User: The target is a DUF4240 domain-containing protein from Polyangiaceae.

Target sequence: MEDEQPFRPTDISEWFWTLIRKAGKNRETLRALLSTLSRDEIHRFHREFEDASVELQTDPFLQHIDEDESEDGVEDIANWVVSQGFEVYQDVWDHPSHIPPHVDVGNREDLYGIAGEVYAARFSQSIGEHEEEDDEENDDDDD

Starting minibinder: MSPEEYFKSLSPEELEEYIRSLENRKNKISEKELVLVSVALTQAKTEEQWRRLLKAFQRYRPDIWRYLFEDQ

The predicted pose of the binder on its target:
């Protein structure tokens, strides 16, 4: 049956959901929170955001989104749901028809992208280029 | 000039001293303080500068730290 481990909202870390909750749907609060984190933590937040968002961008959620939405619009909807926090995310997960069929672009409650902005400001580097970072020595890792 | 523009005009050393000068201030936490945090910590271009500024906030304005990290 399902011995496999399909995704569940709690597979995204409690640390991530705690930061989302503390941000309180406020981009400036999230920016301040993320600026206090290490390079690896900012990247981890970005990845966990995307991991959670991607899970909403396919069936069974996709069938409840307006058919006119572009792929970018679908992504905006998913990002908005992640930004609302664990309880809303879990509710949508358990009841796919609760996903909003569209969201207004430019919604100030959307928290996606803030980690990339903080990362770029601190490290002069796109967060997407971090991904393997095996940063050399970087490992320096905390030295 | 906006708070953001002002804080961006300061060097990391000037930001550290600015943070220190706020010790014991009884200001409410406001958007200006959030902007100070994000500008200071993102303008630091080395880990050492970032750690020094982070420690300055923790030492001289622990109330901002508490505001960000305690449940509202």
């Amino acid at each position: 049956m399902e011995d496999e481990q399909p995704f569940r909202p709690t597979d995204i870390s409690e640390w991530f959901w705690t930061l989302i909750r503390k941000a309180g749907k406020n981009r400036e609060t999230l920016r301040a929170l993320l600026s206090t984190l290490s390079r690896d933590e900012i990247h981890r937040f970005h990845r966990e955001f995307e991991d959670a968002s991607v899970e909403l961008q396919t069936d069974p959620f996709l069938q409840h989104i307006d058919e006119d939405e572009s792929e970018d619009g679908v992504e905006d909807i998913a990002n908005w749901v992640v930004s609302q926090g664990f309880e809303v995310y879990q509710d949508v997960w358990d009841h796919p028809s609760h996903i909003p069929p569209h969201v207004d672009v430019g919604n100030r409650e959307d928290l996606y992208g803030i980690a990339g902005e903080v990362y770029a400001a601190r490290f002069s580097q796109s967060i997407g280029e971090h991904e393997e970072e095996d940063d050399e020595e970087n490992d320096d890792d905390d030295d | 000039m906006s708070p953001e523009e002002y804080f961006k005009s300061l060097s990391p050393e000037e930001l550290e001293e600015y943070i220190r000068s706020l010790e014991n201030r009884k200001n409410k936490i406001s958007e200006k303080e959030l902007v100070l945090v994000s500008v200071a910590l993102t303008q630091a271009k080395t880990e050492e500068q970032w750690r020094r500024l982070l420690k300055a906030f923790q030492r001289y304005r622990p109330d901002i730290w508490r505001y960000l990290f305690e449940d509202q």

All structures and binding effects discussed here come from computational prediction, not from experiments.

What happens with L41M+E47D as the first step?

Expert: Binder Leu41 rests against target Ser35 and Thr36, and binder Glu47 forms a salt bridge with target Arg122. The pair is predicted to impair binding severely, leaving no reliable bound arrangement. Both substitutions conserve chemistry, so shape may matter here. The starting design remains the reference.

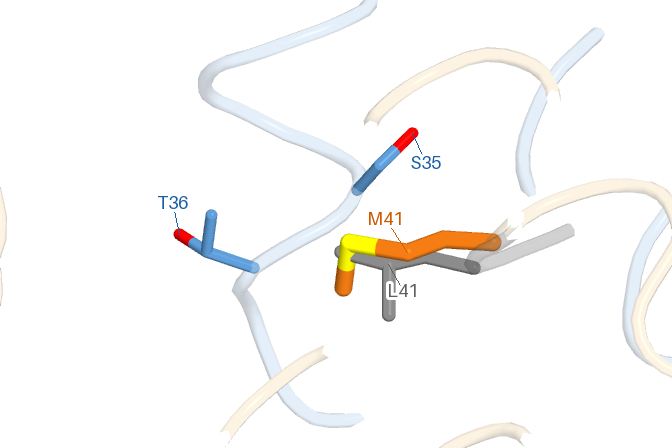
L41M beside target Ser35 and Thr36, with the old side chain gray, the new one orange and target residues blue. Throughout, dashed lines are the polar contacts of just the one model drawn; the text counts only contacts that most of the models share.

User: What about E31S+E47K? Binder Glu31 only grazes target Glu28, while Glu47 pairs with target Arg122.

Expert: Predicted affinity is lower, and the binder's placement becomes uncertain. Lysine would put a positive charge beside the arginine, a plausible cost, though the serine may contribute too.

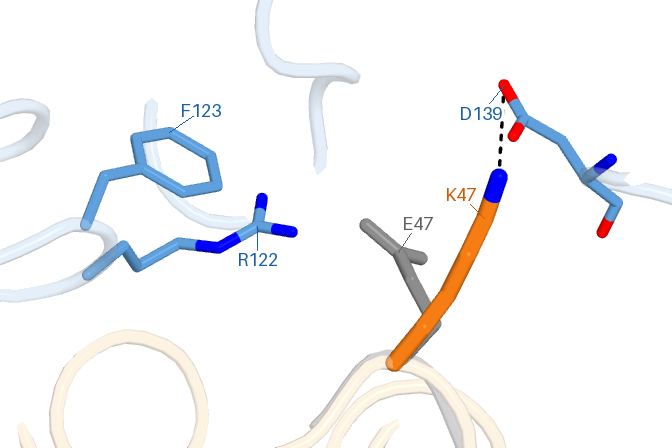
E47K with target Arg122, Phe123 and Asp139.

User: And W65Q+L68M? In helix 5 of the binder, Trp65 has no consistent target contact and Leu68 lies against target Ala32 and Leu33.

Expert: This is computed to be highly unfavorable, with no dependable docking. Flexible methionine may fit that hydrophobic patch less well, or losing tryptophan may loosen the binder's own fold.

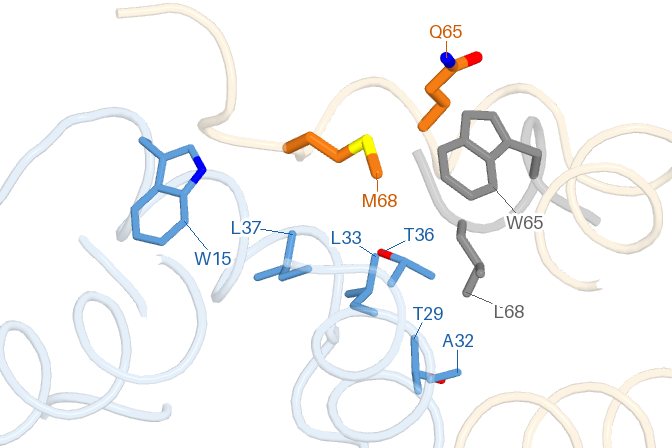
W65Q+L68M, overlaid on the reference pose, near target Ala32, Leu33 and Thr36.

User: Next is E31A+K45E. Binder Glu31 brushes target Glu28, and Lys45, in a loop, hydrogen-bonds to the backbone of target Ala121.

Expert: The step is expected to reduce affinity greatly, and no clear complex emerges. Glutamate cannot donate a hydrogen bond as lysine does, which could matter, but its effect is not separated from the alanine's.

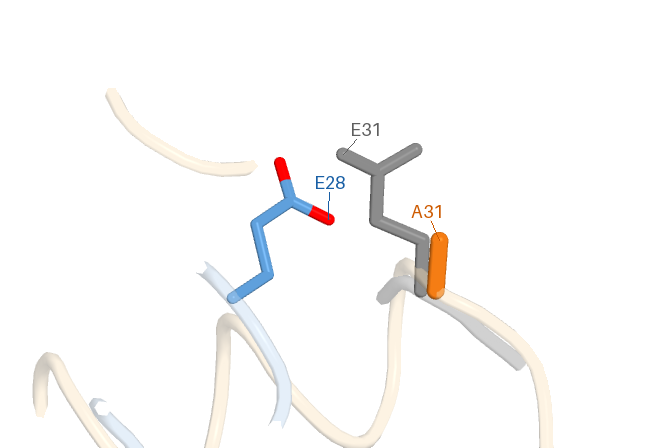
E31A beside target Glu28.

User: How does T42S+L68Y fare? Binder Thr42 touches target Val118, Ala121 and Arg122, and Leu68 covers target Ala32 and Leu33.

Expert: Predicted affinity is much lower, without a trustworthy pose. Serine gives up a methyl group useful for packing, while tyrosine brings a large ring to a site holding leucine. Either could spoil the fit.

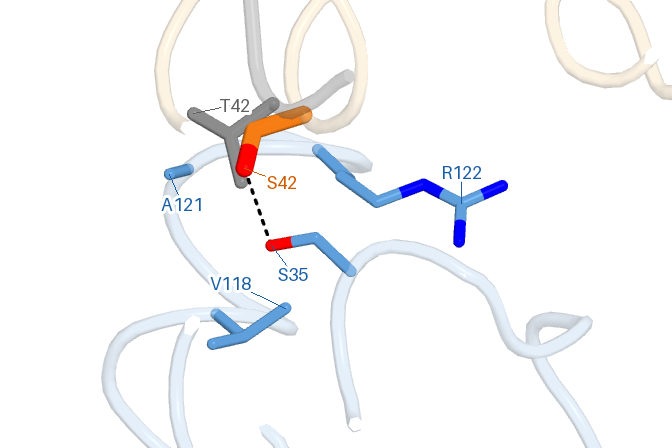
T42S among target Ser35, Val118, Ala121 and Arg122.

User: What of L54E+E70L? Binder Leu54 leans on target Thr36, and Glu70 just reaches target Lys22.

Expert: It is predicted to impair binding greatly, and the binder finds no well-defined position. Charge at a nonpolar packing site may be costly, as may removing an acid near the target's lysine.

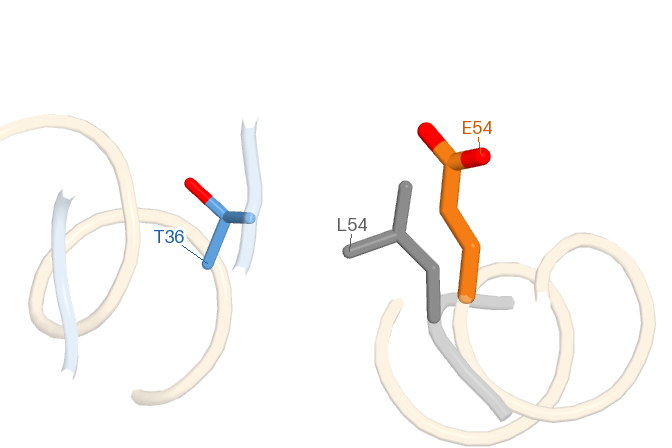
L54E, overlaid on the reference pose, beside target Thr36.

User: Suppose we take L41F+L68F. Binder Leu41 meets target Ser35 and Thr36, and Leu68 meets target Ala32 and Leu33.

Expert: That is computed to be unfavorable. Phe68 keeps the same partners, Phe41 keeps only Thr36, and binder Tyr67 gains hydrogen bonding with target Lys22. However, the binder loses Leu34's packing on target Ala32, Glu47's salt bridge with target Arg122 and Trp50's hydrogen bond to the target Ser35 backbone. The larger rings probably disturb the surrounding fit.

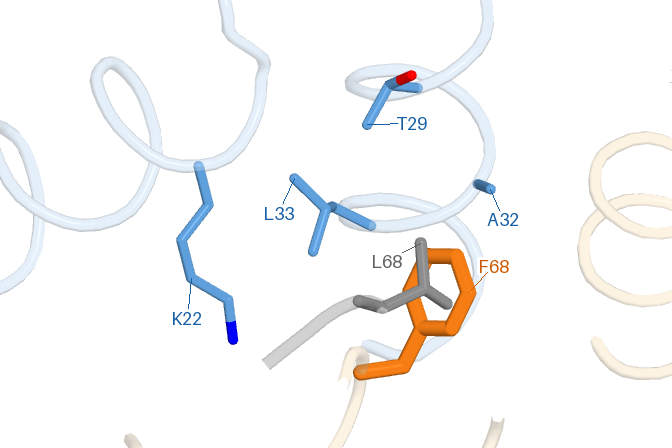
L68F with target Lys22, Thr29, Ala32 and Leu33.

User: And V37A+W50F+R51M?

Expert: Binder Val37 sits against target Ala32, and Arg51 has no regular partner on the target. Binder Trp50 hydrogen-bonds to the backbone of target Ser35 and lies against Thr36, Leu37 and Arg122. Predicted affinity is far lower, with no credible pose. Phenylalanine lacks the indole NH and alanine offers less surface than valine, so both bonding and packing may suffer.

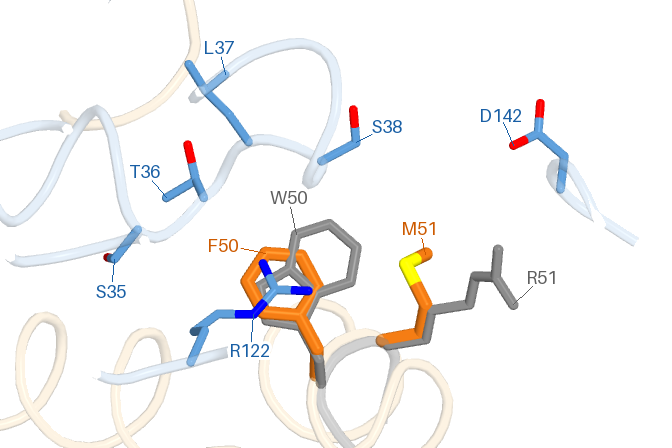
W50F+R51M, overlaid on the reference pose, near target Ser35, Thr36, Leu37 and Arg122.

User: What does V35I+R59K+Q72N do? None of these binder residues touches the target consistently.

Expert: It is predicted to improve binding and becomes the reference. Binder Ile35 now grazes target Glu28, while Lys59 and Asn72 still make no lasting contact. The extra carbon at 35 may help, but so light a touch hardly explains the gain or singles out one substitution.

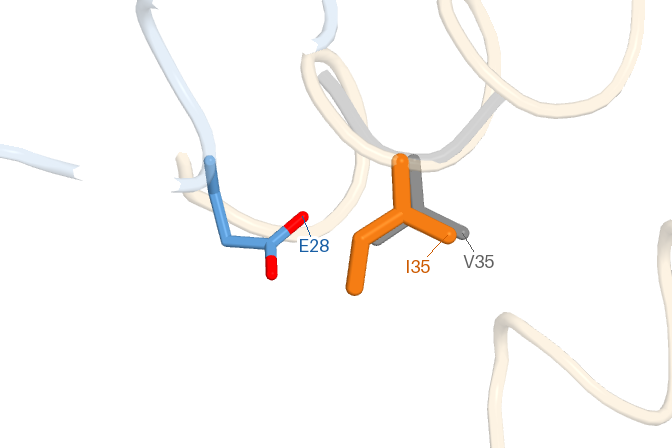
V35I beside target Glu28.

User: Then L34H+E70K+D71V? In this reference, binder Leu34 contacts target Thr29 and Ala32, Glu70 has a backbone hydrogen bond to target Lys22, and Asp71 skims that lysine.

Expert: Affinity is expected to drop sharply, and the docking is unreliable. Histidine puts a polar ring at a packing site, and the tail trades its acids for lysine and valine near a positive target residue. Both are plausible liabilities.

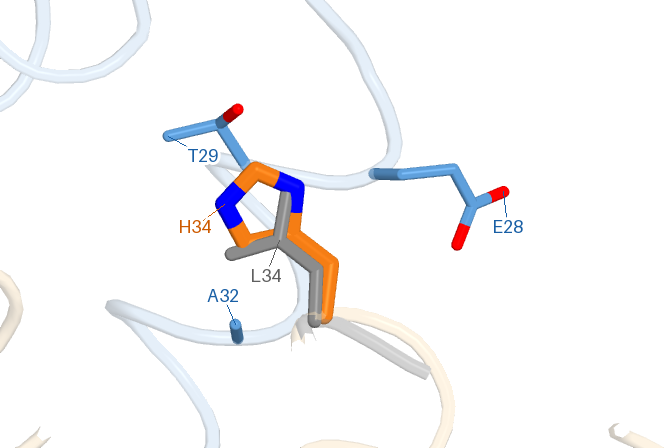
L34H, overlaid on the reference pose, near target Glu28, Thr29 and Ala32.

User: How about L54M+L68Y? Binder Leu54 rests on target Thr36, and Leu68 on target Ala32 and Leu33.

Expert: The combination is computed to be very unfavorable and yields no convincing complex. Tyrosine at 68 again accompanies a large loss, suggesting a poor fit, although methionine at 54 cannot be cleared.

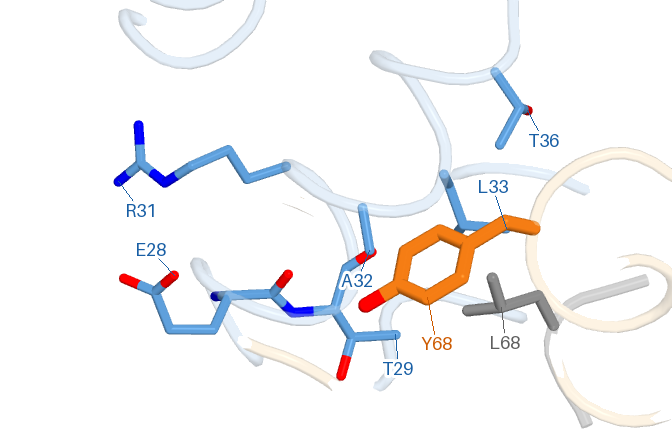
L68Y, overlaid on the reference pose, near target Thr29, Ala32, Leu33 and Thr36.

User: What happens with E4K+Y67F? Neither binder residue holds a stable contact with the target.

Expert: This is expected to enhance affinity, so it becomes the reference. Binder Phe67 settles against target Thr29 and Leu33 and makes a backbone hydrogen bond to target Lys22. Binder Ile35 gains packing on target Glu28, and Leu68 on target Thr36. In exchange, binder Trp50 leaves target Leu37, and binder Leu54 and Trp65, which touch Thr36 in the previous reference, leave it.

Dropping the hydroxyl probably lets the ring sit on a nonpolar surface. Binder Lys4 lands near the like-charged target Arg31, making it the less likely helper, though neither substitution is tested alone.

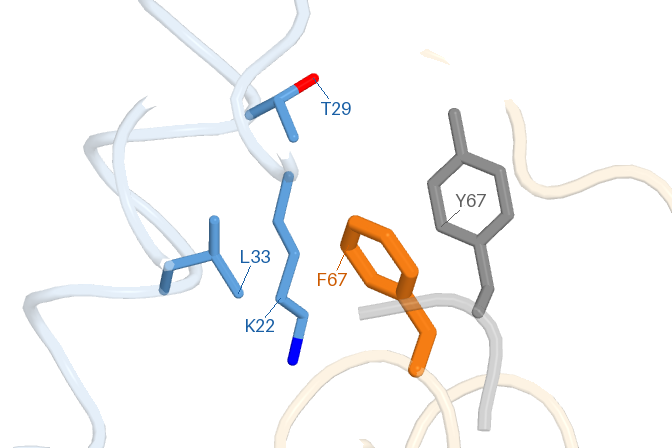
Y67F with target Lys22, Thr29 and Leu33.

User: And E31D+E47D+D71E? Binder Glu31 now lies against target Glu28, while Glu47 and Asp71 only brush target Arg122 and Thr18, respectively.

Expert: Predicted affinity is much lower. Binder Asp47 forms a salt bridge with target Arg122, Glu71 forms one with target Arg21, and Leu54 regains target Thr36. But Asp31 merely grazes target Asn26, binder Ile35 loses target Glu28, and Phe67 loses target Leu33 and its hydrogen bond to Lys22. The exposed ion pairs apparently cannot make up for those losses.

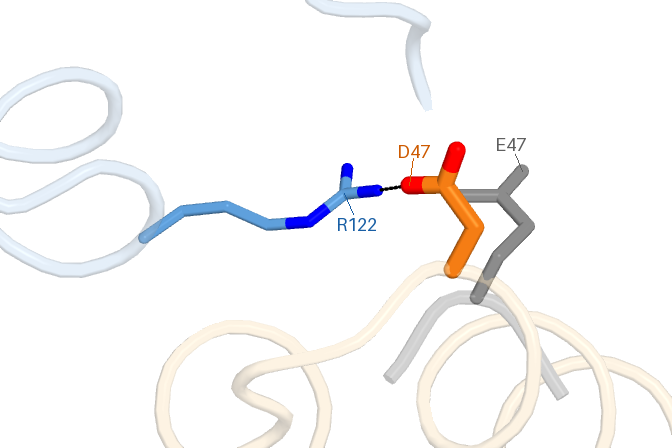
E47D beside target Arg122.

User: What about F67D+L68V? Binder Phe67 covers target Thr29 and Leu33, Leu68 covers target Ala32, Leu33 and Thr36, and both have backbone hydrogen bonds to target Lys22.

Expert: It is predicted to impair binding heavily, and the pose shifts. Asp67 makes no steady contact, and Val68 scarcely reaches target Lys22 and Leu33. Binder Leu54 and Phe69 pick up target Thr36 and Leu33, respectively, but binder Glu31 loses target Glu28 and Leu34 loses target Ala32. A charged residue and a shorter one likely leave too little hydrophobic surface to hold helix 5 in place.

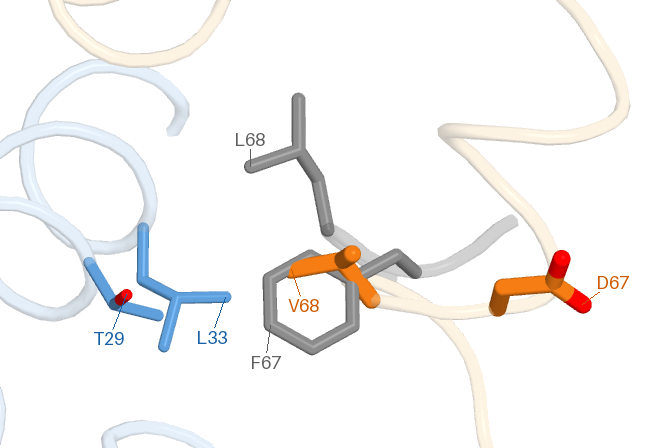
F67D+L68V near target Thr29 and Leu33, with the old binder overlaid on the new pose.

User: How does K32L+D71P do? Binder Lys32 has no regular target contact, and Asp71 lightly touches target Thr18.

Expert: This is computed to be strongly unfavorable. Neither new residue engages the target consistently, and the contacts do not explain so large a loss.

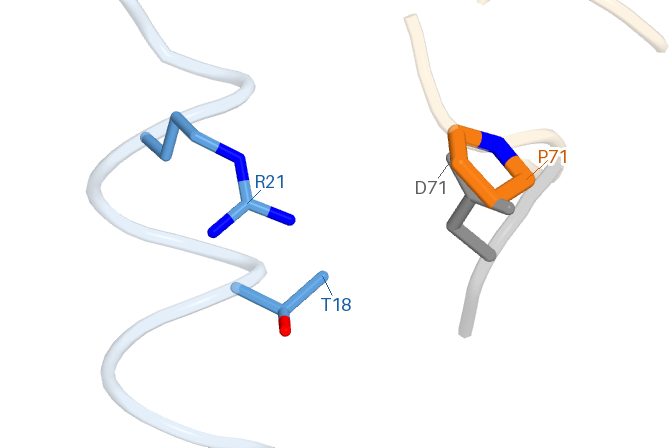
D71P near target Thr18 and Arg21.

User: And I35A+E47P+E70F? Binder Ile35 presses on target Glu28, Glu47 grazes target Arg122, and Glu70 has its backbone hydrogen bond to target Lys22.

Expert: The step is expected to reduce affinity greatly, leaving the bound arrangement unresolved. Alanine removes packing surface, proline may alter the start of helix 4, and both acids near positive target residues disappear. Their shares cannot be separated.

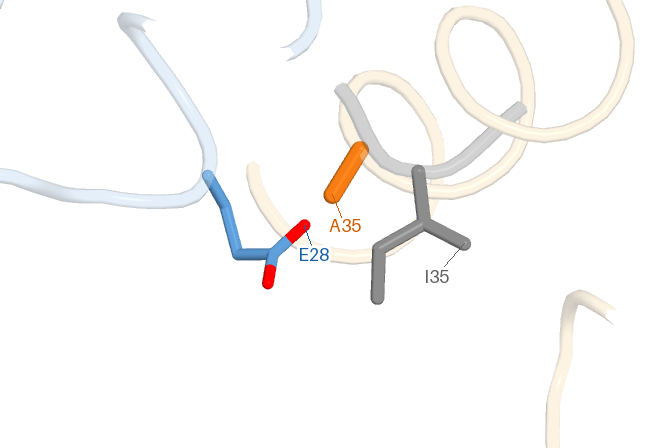
I35A, overlaid on the reference pose, beside target Glu28.

User: What does E31I+F69M give? Binder Glu31 contacts target Glu28, and Phe69 contacts target Thr36.

Expert: Predicted affinity is higher, and this becomes the reference. Ile31 and Met69 keep the same partners. Isoleucine may preserve packing while removing repulsion between glutamates. Serine and alanine also remove that charge but appear in unfavorable steps, so bulk could matter too. Methionine may equally contribute by fitting Thr36 more easily.

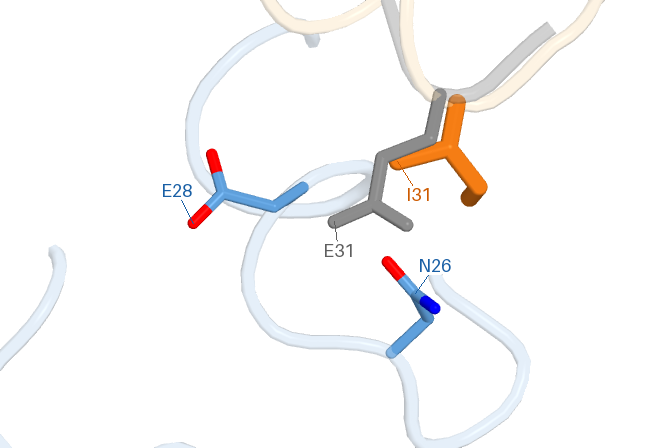
E31I with target Asn26 and Glu28.

User: Which design is best overall, and what does this target want?

Expert: The best carries E4K+E31I+V35I+R59K+Y67F+F69M+Q72N. Its modelled interface is confident, and it is predicted to bind far better than the start.

Final minibinder: MSPKEYFKSLSPEELEEYIRSLENRKNKISIKELILVSVALTQAKTEEQWRRLLKAFQKYRPDIWRFLMEDN

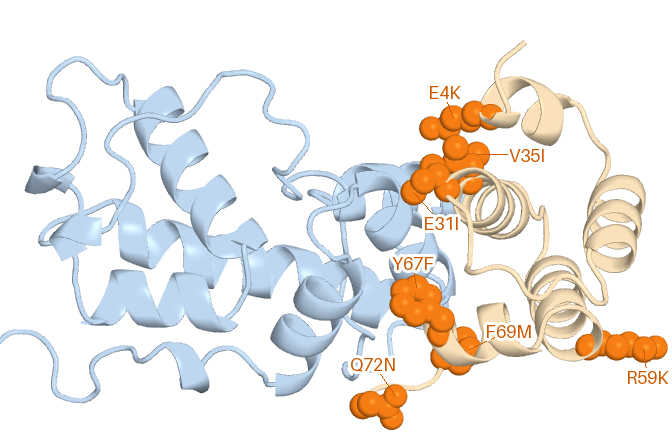
The final complex, with the target pale blue, the binder pale orange and side chains that differ from the start as orange spheres.

The predictions favor closely fitted nonpolar side chains along the target helix running from Glu28 to Thr36. In binder helix 3, that means isoleucines at 31 and 35 against target Glu28, Leu34 and Val37 at target Ala32, and Leu41 at target Ser35 and Thr36, with small Ser38 against target Arg31. In helix 5, they favor Phe67, Leu68 and Met69 over target Thr29, Ala32, Leu33 and Thr36.

Polar contacts complete the modelled interface. Binder Trp50 bonds to the target Ser35 backbone, Thr42 rests on target Ala121 and Arg122, and Glu47 pairs with that arginine. Binder residues 67 and 70 make backbone hydrogen bonds to target Lys22.

Because every step combines substitutions, these preferences are inferences. The predictions argue against replacing binder Leu68, Leu41 or Glu47, even conservatively, and against shrinking Ile35 or Trp50. They also disfavor polar or charged residues at 34, 54 and 67, removing the acids at 70 and 71, and trading hydrophobic packing for extra salt bridges.